The target was small ribosomal subunit protein uS15.

Target sequence: MSLSFNTKAKIIADFGRNNYDSGSTAVQIALLTAQINHLQDHFAVHKKDHHSRRGLLRIVSQRRKLLVYFKNKDLASYTDLIERLNLRR

Starting minibinder sequence: SEEEEKLREAMGIVRVAVARGDEAARANGISDLEEAYARFAALAYATMDGRQREIFKRAVREVFSDKPEFGEELIEKVEIYAEEFEND

Co-folded model of the target and the binder:
């Protein structure tokens, strides 16, 4: 399942930053979060779609790796991102 | 048409990548705007399926119709950088 062009554009606009390395990581995490939310909404309707379930688990793992990386790289930006995306411990 | 609407939406991605690339280049003293644009656009491109990627390439060519060589070089760099995100 692919996010729309408008959603992708909004995420780049909202999470792009002056520091390219931190900005690209923030955008990647935001894109994965949007995909996770999209797939979770899909499961609320299509509870037996096991193929999409495996995709969701992979995407959650990918986001976790990036979050760990981002926290170690730029703690201040990480804290801001967590708050903006409502990603709580 | 639906195709024309998607093309305009894809052009929006190109324009956002330009805006964010300009900001990043200015902030970091980077003079290579093509690289800055490509890096931001590649983040979106890496999430696109094949049909979306074809529409996106058309969008780049439309936005840079006055600079066709720049548009083609941008597409080439976007494809290269997107592979880096797909492998991470």
């Amino acid at each position: 399942m692919s996010l729309s062009f408008n959603t992708k554009a909004k995420i780049i606009a909202d999470f792009g930053r002056n520091n390219y390395d931190s900005g690209s990581t923030a955008v990647q995490i935001a894109l994965l979060t949007a995909q996770i939310n999209h797939l979770q909404d899909h499961f609320a309707v299509h509870k037996k779609d096991h193929h999409s379930r495996r995709g969701l688990l992979r995407i959650v793992s990918q986001r976790r790796k990036l979050l760990v990386y981002f926290k170690n790289k730029d703690l201040a930006s990480y804290t801001d991102l967590i708050e903006r995306l409502n990603l709580r411990r | 048409s639906e195709e024309e609407e998607k093309l305009r939406e894809a052009m929006g991605i190109v324009r956002v990548a330009v805006a964010r690339g300009d900001e990043a280049a200015r902030a970091n003293g980077i003079s290579d705007l093509e690289e800055a644009y490509a890096r931001f656009a590649a983040l979106a491109y890496a999430t696109m399926d094949g049909r979306q990627r074809e529409i996106f390439k058309r969008a780049v060519r439309e936005v840079f119709s006055d600079k066709p060589e720049f548009g083609e070089e941008l597409i080439e760099k976007v494809e290269i950088y997107a592979e880096e995100f797909e492998n991470d």

All structures and binding effects described here were computed, not measured.

The first step was I13L, in the binder's first helix, and scoring it suggested better binding to the target. The starting design could not be placed reliably on the target, whereas this variant settled with L13 against target K8 and A9. Leucine branches farther from the backbone than isoleucine, which may have suited that helical surface. The substitution was kept.

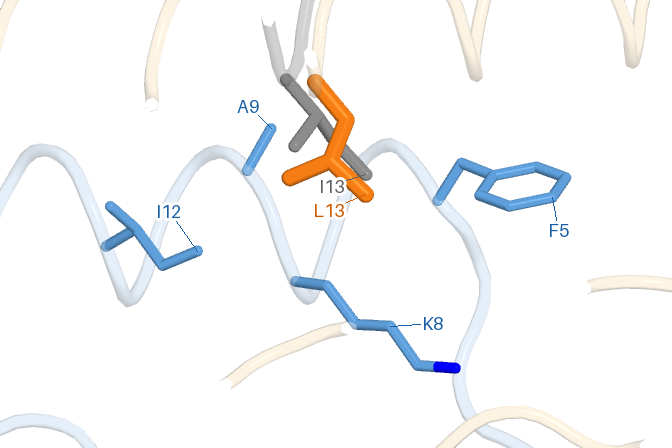
Binder I13L, with the old side chain in gray, the new one in orange, and target F5, K8, A9 and I12 in blue. Here and below, any dashes link polar atoms that lie close in one sampled model; some don't hold up in repeat predictions, and the text doesn't count them.

Carrying V16F, also in the first helix, the modelled complex appeared less stable than with the best design so far. Valine had nestled against target A9, I12 and A13, but phenylalanine left no dependable binding arrangement. The ring was probably too bulky for so close an approach, and valine stayed.

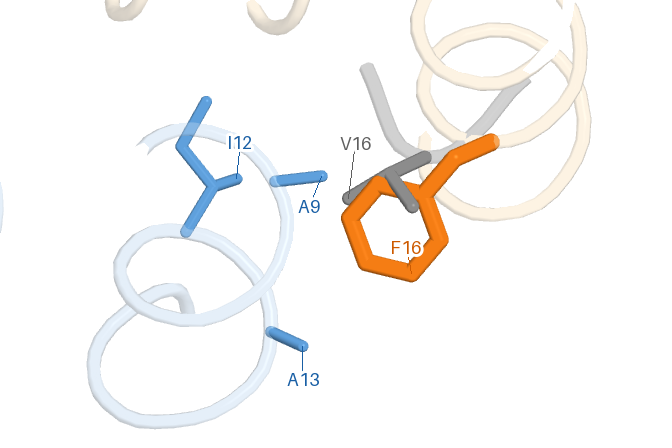
Binder V16F beside target A9, I12 and A13.

For the M48V variant, altered in a binder loop, predicted affinity fell sharply. Methionine had rested on target F5, and with valine the binder's placement became uncertain. A short, branched side chain may have been unable to reach the ring as flexible methionine did. Methionine was retained.

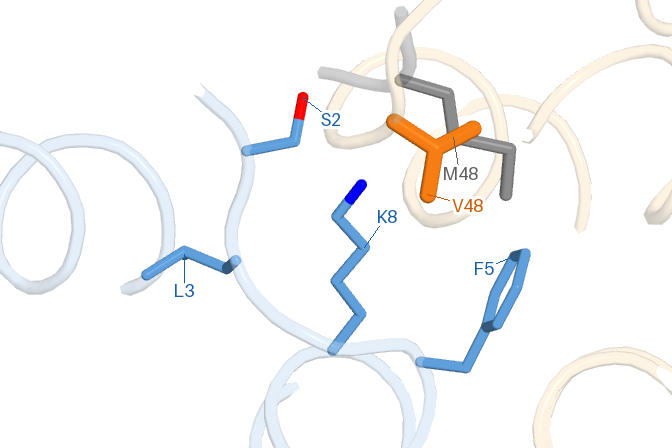
Binder M48V laid onto the earlier design's pose, with target S2, L3, F5 and K8.

Scoring D88Q, at the binder's C-terminus, predicted improved binding. Aspartate had only grazed target R58, while glutamine lightly met target Q28 and L66. Elsewhere, binder Q52 lost a hydrogen bond to target S2. These contacts did not readily explain the gain, but D88Q was carried forward with I13L.

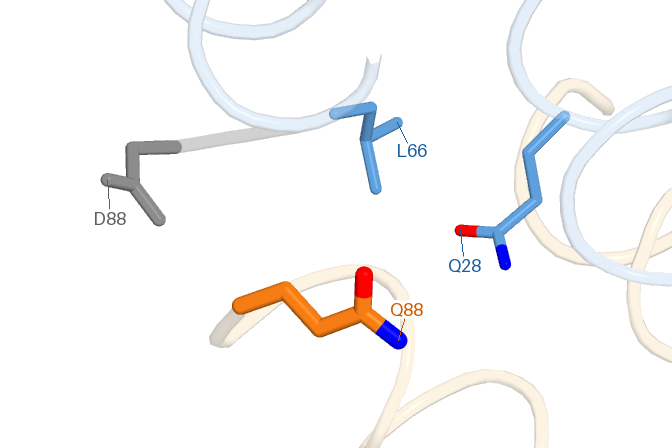
Binder D88Q near target Q28 and L66, with the old binder laid onto the new pose.

With E9Q in the first helix, the computed complex looked about as stable as with the best design so far. Both side chains lay against target F5 and N6, suggesting that this packing did not need a negative charge. Binder R39 lost its hydrogen bond to target Y20 at no evident cost. The substitution was not kept.

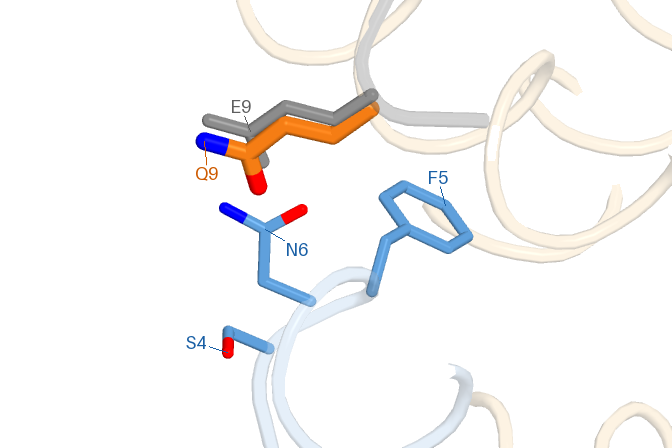
Binder E9Q beside target S4, F5 and N6.

For L43K, in the second helix, expected affinity dropped steeply. Leucine had sat against target S24, V27 and Q28, whereas the lysine variant found no convincing fit. Burying a charged group is costly, which could explain the result at this partly nonpolar patch. Leucine remained.

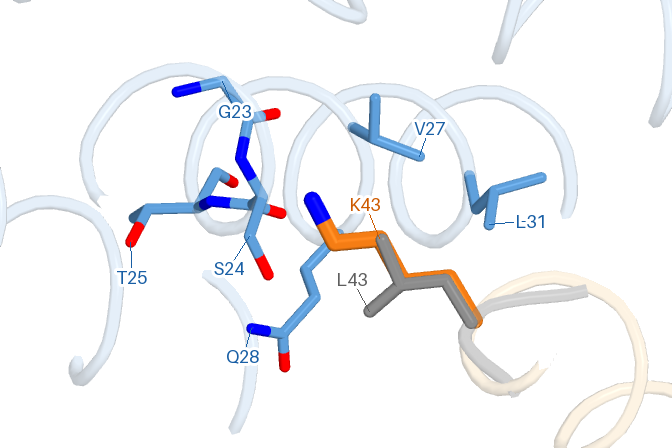
Binder L43K laid onto the earlier design's pose, with target residues including S24, V27, Q28 and L31.

Evaluating the loop substitution D49E pointed to poorer predicted binding. Aspartate had formed a hydrogen bond with target S2, but glutamate merely brushed target M1. Since the charge was unchanged, the extra length probably moved the carboxylate out of position. Aspartate was retained.

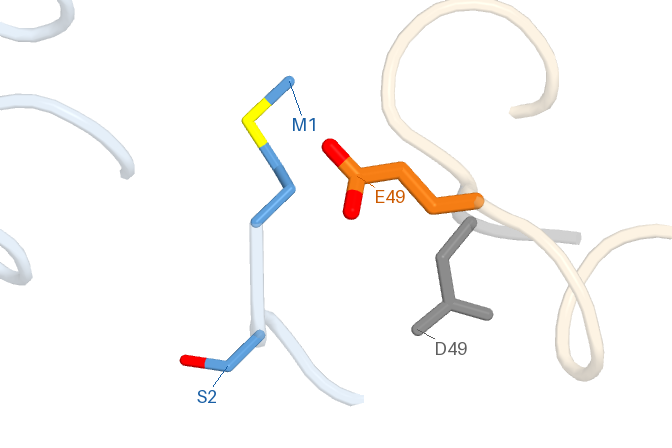
Binder D49E beside target M1 and S2.

Carrying L43I, the modelled complex appeared about as stable as with the best design so far. Isoleucine covered target S24, V27 and Q28 just as leucine had, and binder N28 gained contact with target Y20. Alongside the lysine result, this suggested that hydrophobic character mattered more here than exact branching. Leucine stayed in place.

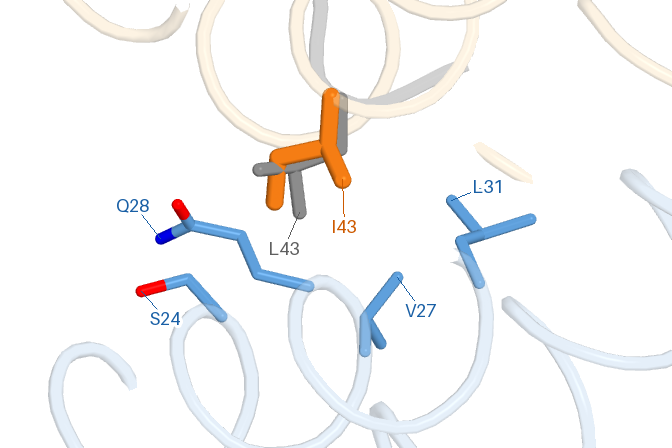
Binder L43I with target S24, V27, Q28 and L31.

For the A24Y variant, changed in the first helix, predicted affinity stayed roughly level. Tyrosine leaned on target Y20 as alanine had, while the hydrogen bond from binder R39 to that residue disappeared. The larger side chain seemed to offer no net advantage and was not adopted.

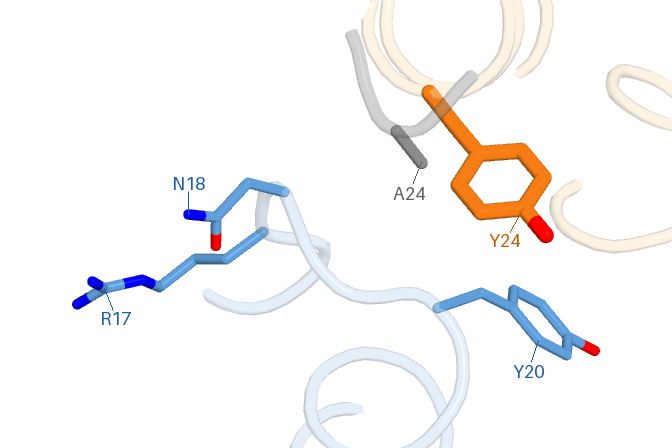
Binder A24Y beside target R17, N18 and Y20.

Scoring Q52F, in the third helix, predicted weaker binding. Glutamine had lain against target F5 while hydrogen bonding to target K8 and the backbone of target L3. Phenylalanine's side chain cannot form those bonds, a likely reason why the variant had no well-defined position on the target. Glutamine was kept.

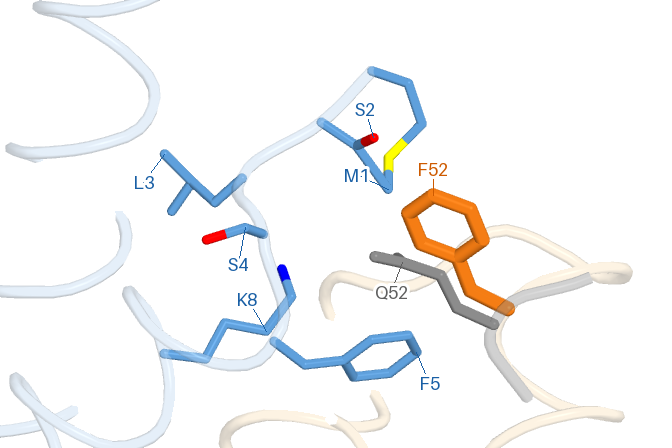
Binder Q52F with target residues including L3, F5 and K8.

With F40V in the second helix and F85I in the fourth, the computed complex appeared more stable than with the best design so far. Binder F40 had pressed against target G16 and Y20, whereas valine only skimmed target I12. Binder F85 had lightly touched target S24, Q28 and Q62, and isoleucine kept just the faint contact with Q28.

The backbone of binder Q88 also gained a hydrogen bond to target K65, while binder R39 lost its bond to target Y20. Smaller side chains may have let the binder settle differently, but neither substitution could be credited alone. Both were carried forward.

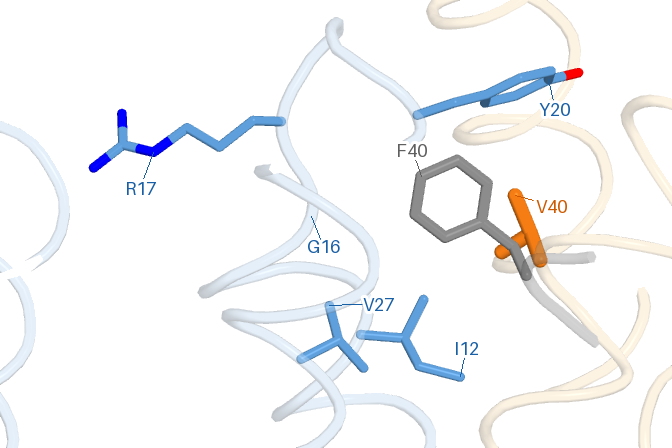
Binder F40V with target I12, G16, R17, Y20 and V27.

For A24H, expected affinity held about steady. Histidine preserved alanine's packing against target Y20 and added a hydrogen bond to its backbone, and the backbone of binder R39 also bonded to that tyrosine. New hydrogen bonds may only repay the cost of taking polar groups out of water. Alanine remained.

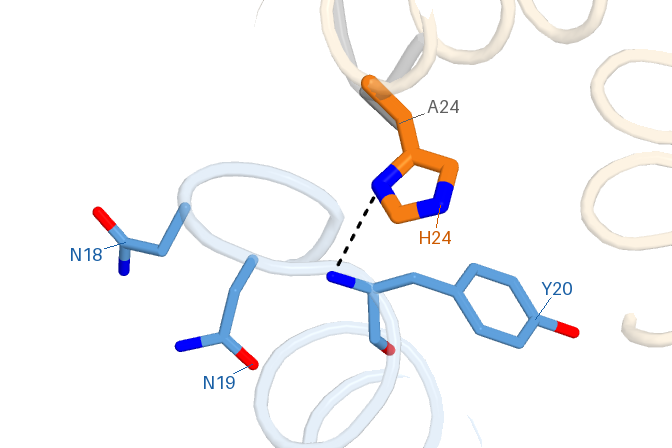
Binder A24H beside target N18, N19 and Y20.

Scoring R20K, in the first helix, predicted stronger binding. Arginine had lain along target I12 and A13 and hydrogen bonded to the latter's backbone, whereas lysine rested on target G16. The backbone bond from binder Q88 to target K65 was lost too, so the contacts gave no clear reason for the improvement. R20K joined the best design so far.

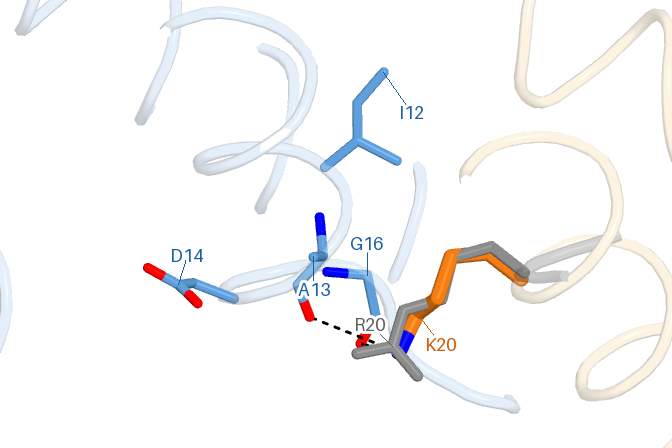
Binder R20K with target I12, A13, D14 and G16.

Carrying E23T and A24W together in the first helix, the modelled complex seemed about as stable as with the best design so far. Binder position 23 traded a glancing contact with target N18 for one with target R17. Where alanine had met only target Y20, tryptophan spread across target G16, N19, Y20, G23 and S24 and hydrogen bonded to the G16 backbone.

Binder K20 meanwhile left target G16 and bonded to the backbones of target I12 and F15. The broader contact brought no clear predicted benefit, and neither substitution from this step was kept.

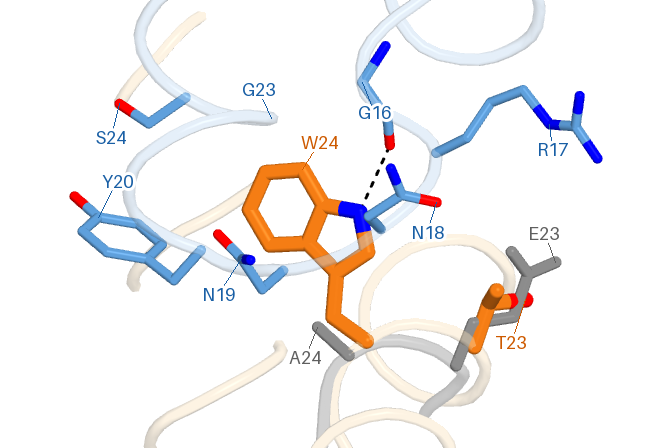
Binder A24W and E23T with target residues including G16, R17, N18 and Y20.

For the E9F variant, predicted affinity fell far below that of the best design so far. Glutamate had lain against target F5 and N6, but with phenylalanine no reliable complex emerged. Because glutamine had been tolerated earlier, the rigid, nonpolar ring was a likelier cause than the lost charge. Glutamate stayed.

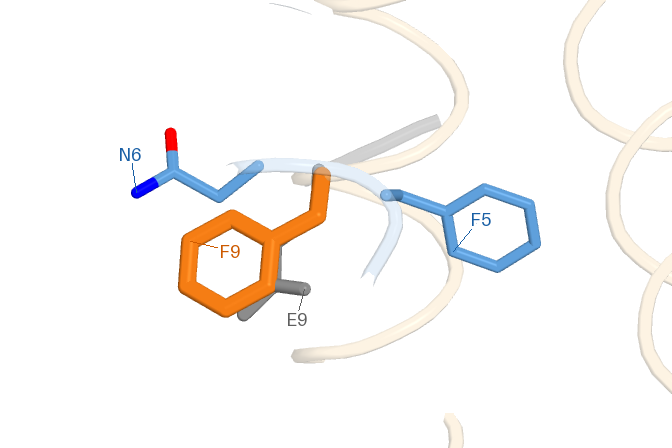
Binder E9F beside target F5 and N6.

Scoring the loop substitution M48E together with F56I, in the third helix, predicted much poorer binding. Binder M48 had packed against target F5, which binder F56 only just reached, and the variant could not be positioned with confidence. Losing methionine fitted the earlier M48V result, although this step did not separate the two effects. Both substitutions were dropped.

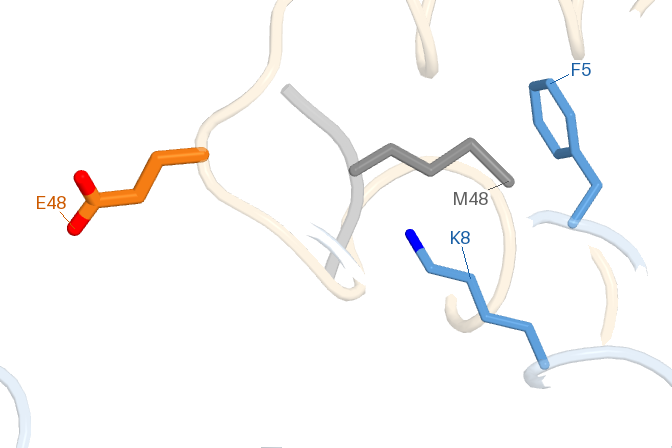
Binder M48E laid onto the earlier design's pose, with target F5 and K8.

The best design overall combined I13L, R20K, F40V, F85I and D88Q. It had a confidently modelled interface and was predicted to bind far better than the start.

Final sequence: SEEEEKLREAMGLVRVAVAKGDEAARANGISDLEEAYARVAALAYATMDGRQREIFKRAVREVFSDKPEFGEELIEKVEIYAEEIENQ

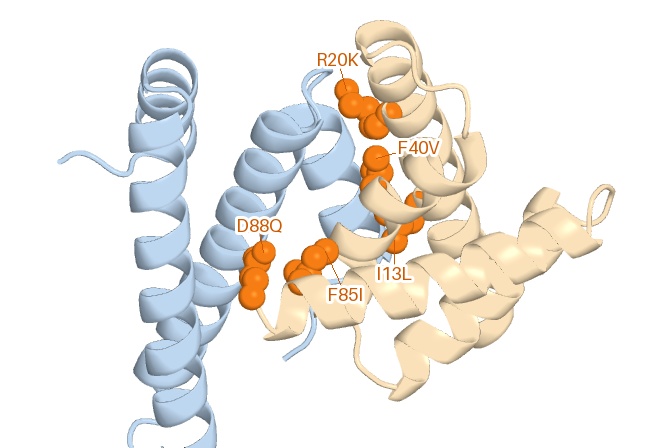
The whole final complex, with the target in pale blue, the binder in pale orange and the side chains that differ from the start as orange spheres.

Taken together, the predictions favored a binder that surrounded target F5, here with E9, A10, M48, Q52 and I55. Within that group they preferred flexible methionine at 48, hydrogen-bonding glutamine at 52, and glutamate or glutamine at 9, with the short aspartate nearby at 49. Binder T47 and Q52 held target K8 through hydrogen bonds. Along the target's helices, the models favored modest aliphatic side chains on the binder: leucine at 13, valine at 16, and leucine or isoleucine at 43 against target S24, V27 and Q28.

Elsewhere on the binder, they favored lysine at 20, the pairing of V40 with I85, and glutamine at 88, which ended up hydrogen bonded to target Q28. Binder position 24, beside target Y20, accepted larger rings without a clear gain. The predictions argued against phenylalanine at binder positions 9, 16 and 52, lysine at 43, a longer acid at 49, and giving up the methionine at 48.